The starting design is a 71-residue helical minibinder that lies against an Xcc1710-like domain-containing protein from Oxalobacter. All structures and binding outcomes here come from computation, and none has been measured.

Target sequence: MNIEPENTGASQTVTAVTDETITINGTGYTHSLIVMPDMLPVLWPIHSFDELTLPDLIELEQYKPDIIVLGTGRKTRFLRQEETFLLLEKGILIECMNNRAACGAYNLIVAEDRHALLALIMEEMEEIKQ

Starting binder: SEEVERFRKLFEKLYKLAEKRGTVDLLIQGLFQLKRFYVEKKDEMSPEEKEAYEELIDEADELLEEFIRRR

On binder helix 1, F7, L10, K13 and L14 cover target F85, L88 and E89, while R21 reaches target E61 and G91. On helix 2, L26, Q29, Q33 and F37 run from target G91 and L93 to Q81, and D25 forms a salt bridge with target R114. All mutations are in the binder, and each mutant is compared with the working design, the best one so far.

## Mutant 1: L14Y and R36E

Carrying L14Y and R36E, the binder is predicted to interact more weakly with the target than the starting design does. L14 sits against target L88, while R36 only grazes target Q81. The mutant has no reliable pose, so the effects of a bulkier ring and a reversed charge cannot be separated.

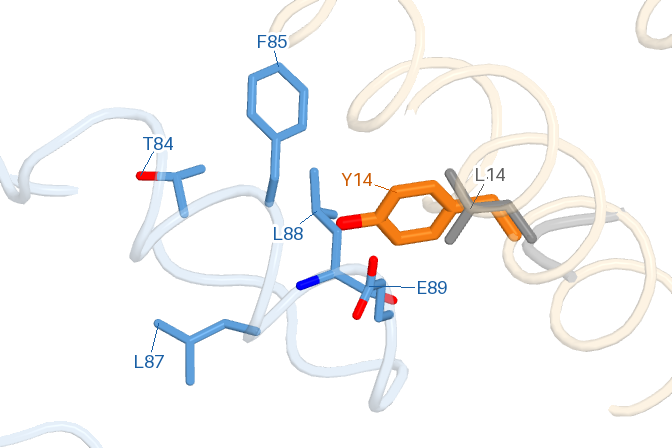
L14Y laid onto the earlier pose near target F85, L88 and E89, with the old side chain gray, the new one orange and target residues blue. In every panel, a dashed line is a polar contact in that particular model; the discussion ignores those that don't recur across predictions.

## Mutant 2: L14Y and R36Q

Introduce L14Y with R36Q and what you get is a predicted decline in binding. Again the binder cannot be placed with confidence. A neutral residue at 36 does not rescue it, which casts suspicion on the shared tyrosine beside target L88 without isolating it.

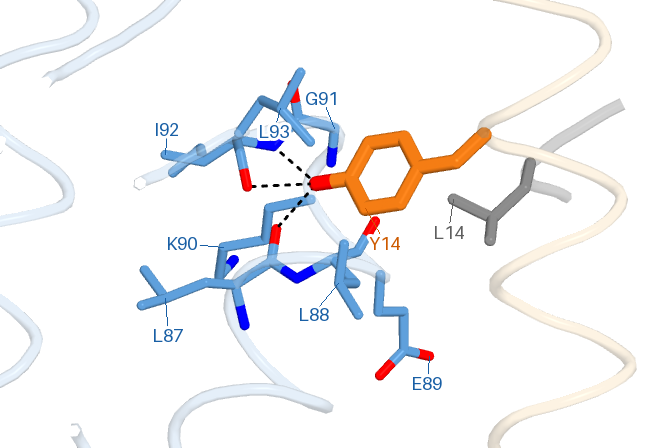
L14Y near target L88, G91 and L93.

## Mutant 3: G30D

Applied to the working design, G30D disfavors binding in the model. G30, on helix 2, just brushes target F85 and L88. No dependable pose emerges, plausibly because aspartate forces both bulk and charge into a tight, greasy spot.

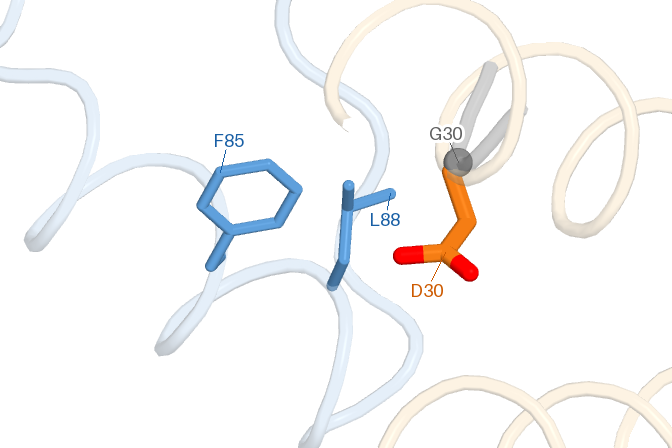
G30D laid onto the earlier pose beside target F85 and L88.

## Mutant 4: Q29F

Q29F improves predicted binding. The glutamine lies against target L88 and L93; phenylalanine keeps both and adds T84, I94 and E95. A flat hydrophobic ring probably covers this junction of helix and strand better than a polar amide. Elsewhere, binder L10 gains target L88, R36 meets F78, and E40 hydrogen-bonds to Q81. Q29F enters the working design.

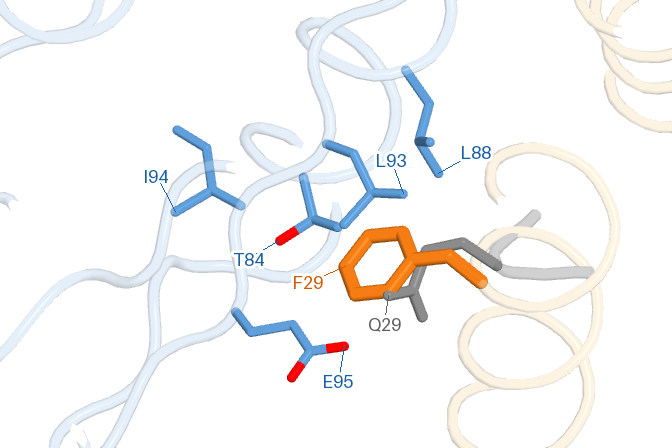
Q29F among target T84, L88, L93, I94 and E95.

## Mutant 5: L10Y and F37I

Modeling suggests that with L10Y and F37I the binder loses much of its affinity. In the working design, L10 nestles among target F85, L88 and E89, and F37 rests on Q81 and F85. The mutant's placement is uncertain, and either crowding at 10 or losing the ring at 37 could be responsible.

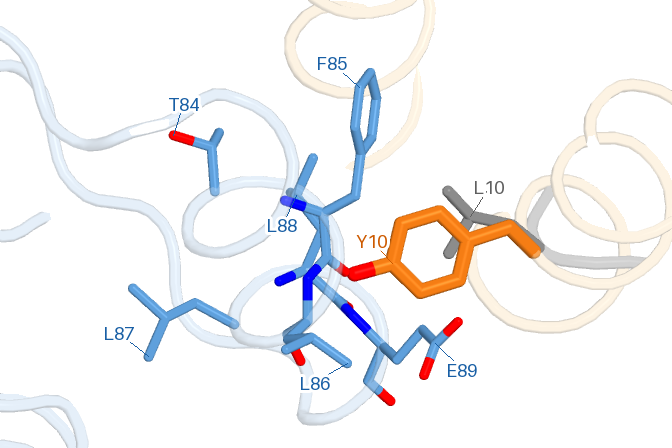
L10Y laid onto the earlier pose near target F85, L88 and E89.

## Mutant 6: Q33F

With Q33F, the binder's predicted interaction roughly matches that of the working design. The ring keeps the glutamine's contacts with target T84 and F85 and extends to Q81 and L88, while binder R6 picks up F85. The wider coverage brings no clear benefit here, and the mutation is not kept.

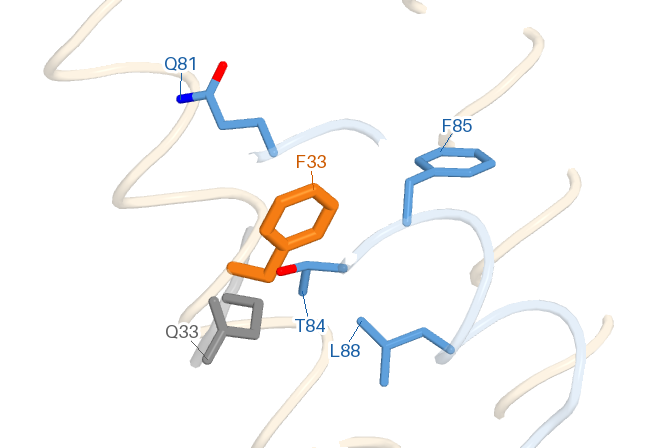
Q33F against target Q81, T84, F85 and L88.

## Mutant 7: T23D

Put in T23D and you get a decline in computed binding. Neither residue at this loop position makes lasting contact with the target. Even so, binder F29 loses target I94 and E95, and R36 loses F78. The altered loop may shift how helix 2 sits.

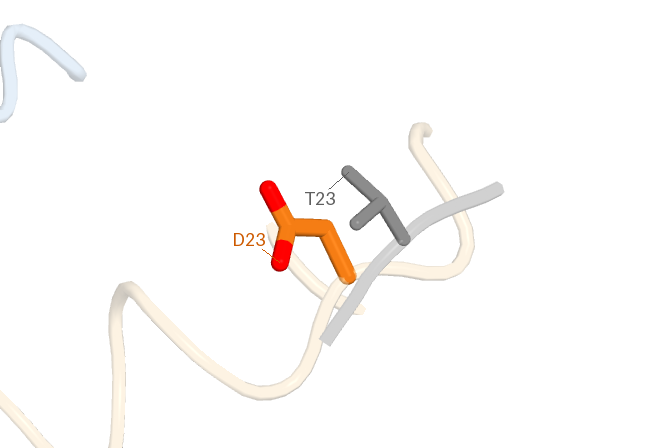
T23D, with no target residue close enough to draw.

## Mutant 8: R21L

In the working design, R21L is predicted to disfavor binding strongly. R21 on helix 1 leans on target G91 and hydrogen-bonds to its backbone. Leucine is shorter and its side chain cannot donate that bond, which may be why no convincing pose remains.

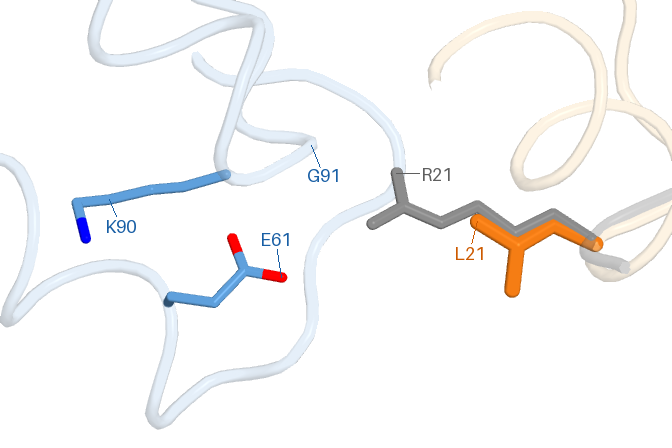
R21L laid onto the earlier pose near target E61, K90 and G91.

## Mutant 9: R36Q

R36Q has essentially no effect on predicted binding. The arginine's contact with target F78 gives way to a glancing one with Q81, and binder R21 packs less against G91. Position 36 looks peripheral, which further implicates L14Y in mutant 2, although the background differs. R36 stays.

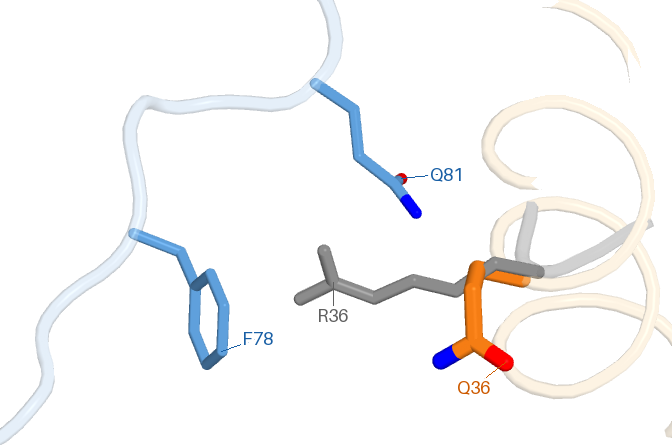
R36Q near target F78 and Q81.

## Mutant 10: F7V and L26W

Modeling indicates that F7V together with L26W costs the binder a great deal of affinity. F7 lies on target F85, and L26 on G91 and L93. Valine may be too short or tryptophan too large, but with both changed and no trustworthy pose, the cause stays open.

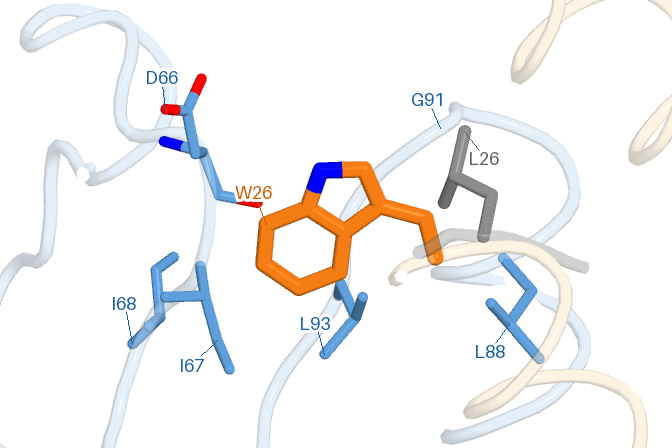
L26W laid onto the earlier pose near target I67, L88, G91 and L93.

## Mutant 11: L14F

Carrying L14F, the binder is expected to interact far more weakly than the working design. The leucine's fit against target L88 is replaced by no well-defined pose. Together with the tyrosine mutants, this suggests that the site suits a branched aliphatic side chain and has little room for a ring.

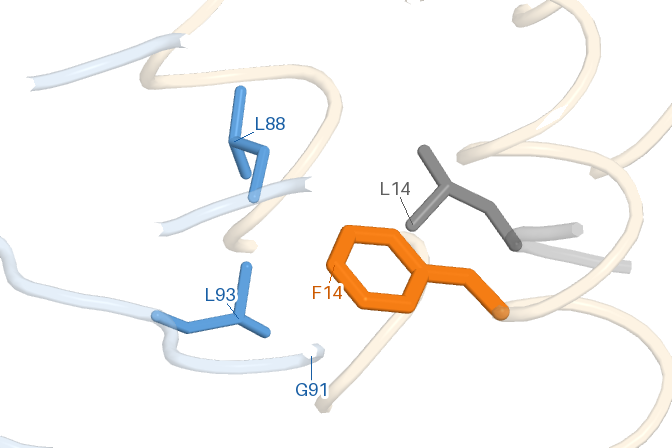
L14F near target L88, G91 and L93.

## Mutant 12: Q33F and V39E

Combine Q33F with V39E and the result is a predicted improvement in binding. F33 again spans target Q81, T84, F85 and L88. Binder R6 contacts F85 and now also forms a salt bridge with target E82. Position 39, on helix 2, has no persistent target contact before or after.

Since Q33F alone was neutral, V39E appears to tip the balance in this pairing, though its own contacts do not explain how and it is not tested alone. Both mutations are carried forward.

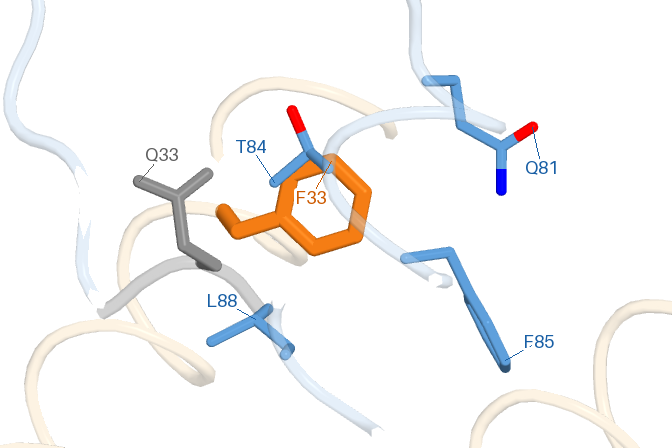
Q33F beside target Q81, T84, F85 and L88.

## Mutant 13: F33L and F37Y

Applied to the working design, F33L and F37Y heavily disfavor modeled binding. L33 keeps target T84 and F85 but loses Q81 and L88, while Y37 moves from Q81 to F85. Binder R6 loses both E82 and F85. This end of the interface seems to loosen, but neither mutation can be blamed alone.

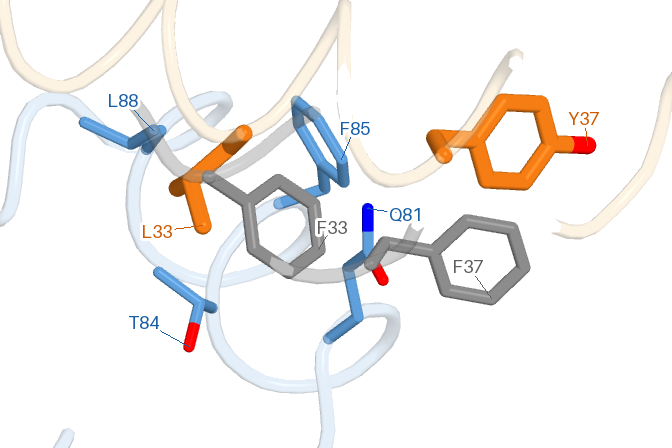
F33L and F37Y near target Q81, T84, F85 and L88.

## Mutant 14: L10K

L10K sharply weakens predicted binding. The leucine touches target F85, L88 and E89, whereas the lysine mutant finds no reliable placement. Pairing with E89 might seem attractive, but burying a charge beside F85 and L88 probably costs more than it could return.

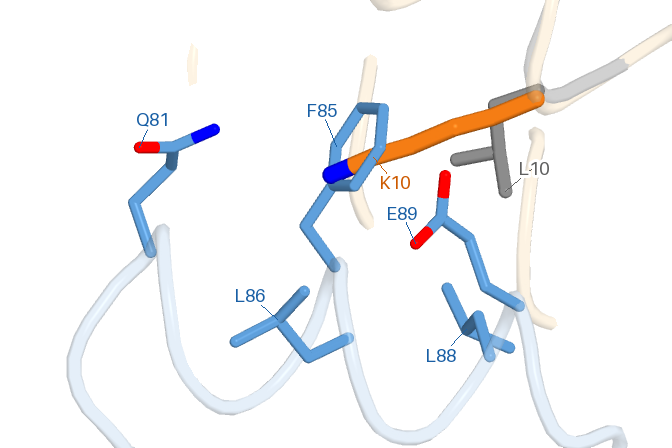
L10K laid onto the earlier pose near target F85, L88 and E89.

## Mutant 15: L26Y

Modeling suggests that with L26Y the binder gains a great deal of affinity. By now L26 touches only target G91, while tyrosine covers both G91 and L93. Binder F29 trades target L88 for I67, and R21 gives up its hydrogen bond to G91. Glycine leaves the target backbone exposed, so a flat ring may lie well there while reaching L93. L26Y joins the working design.

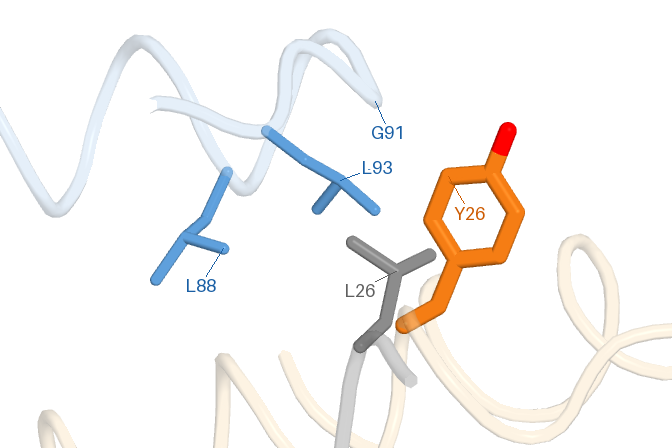
L26Y near target L88, G91 and L93.

## Mutant 16: L10F

With L10F, the computed interaction is much weaker than that of the working design. Phenylalanine touches the same target F85, L88 and E89, and binder Y26 gains a hydrogen bond to the G91 backbone. However, F33 loses target L88 and E40 loses its bond to Q81. The larger ring may wedge helix 2 away, consistent with a site that wants both leucine's size and its hydrophobicity.

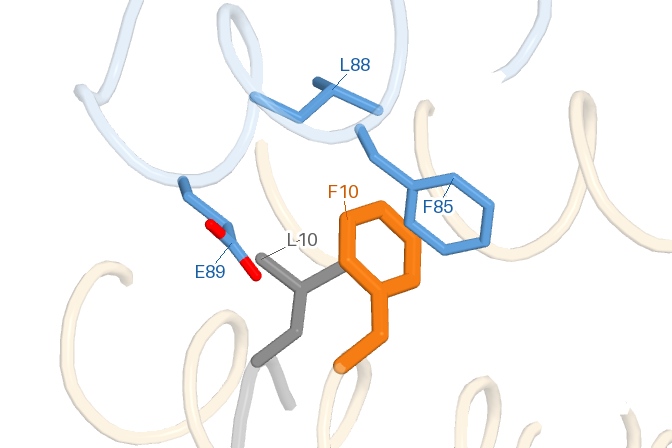
L10F against target F85, L88 and E89.

## Mutant 17: Y26R

Introduce Y26R and what you get is a steep drop in predicted binding. Arginine still contacts target G91 and L93 and adds hydrogen bonds to the backbone of P65, D66 and G91. Binder R6 and K13 make new polar contacts with target E89, and R21 pairs with E61, but F29 loses I67. The extra bonds may not repay the cost of stripping water from a charge and giving up the ring.

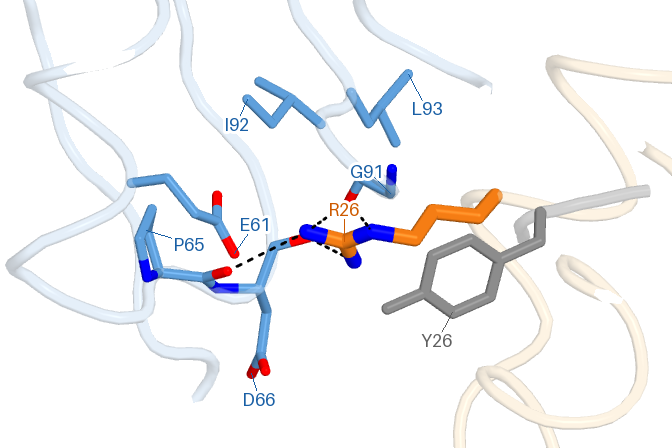
Y26R near target P65, D66, G91 and L93.

## What this target wants

The best design is mutant 15, carrying L26Y, Q29F, Q33F and V39E. It has a confidently modeled interface and is predicted to bind far better than the start.

Final binder: SEEVERFRKLFEKLYKLAEKRGTVDYLIFGLFFLKRFYEEKKDEMSPEEKEAYEELIDEADELLEEFIRRR

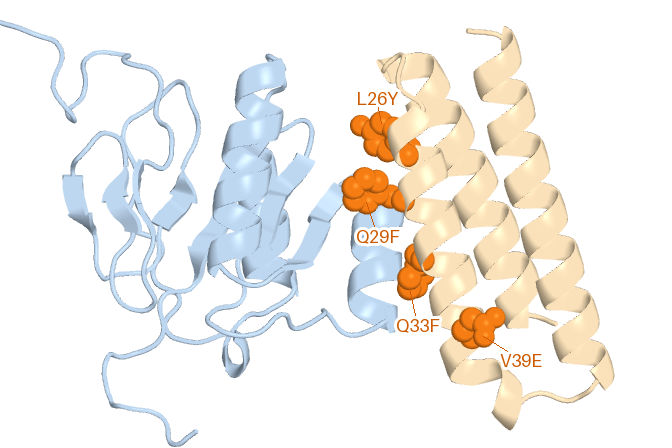
The final complex, with the target pale blue, the binder pale orange and side chains that differ from the start as orange spheres.

The predictions favor aromatic side chains along binder helix 2: tyrosine at 26 over target G91 and L93, phenylalanine at 29 on the strand residues I67, L93, I94 and E95, and phenylalanine at 33 across Q81, T84, F85 and L88, the last helping only alongside V39E. On helix 1 they favor leucine at 10 and 14, against target L88. Binder F7 and F37 are worth retaining, though neither is changed in isolation.

Around this core, binder R6, K13 and D25 pair with target E82, E89 and R114, and E40 hydrogen-bonds to Q81. Position 36 tolerates glutamine. The predictions argue against rings at 10 or 14, lysine at 10, arginine at 26, aspartate at 23 or 30, and leucine at 21. Throughout, they seem to reward a well-fitted hydrophobic core more than additional contacts.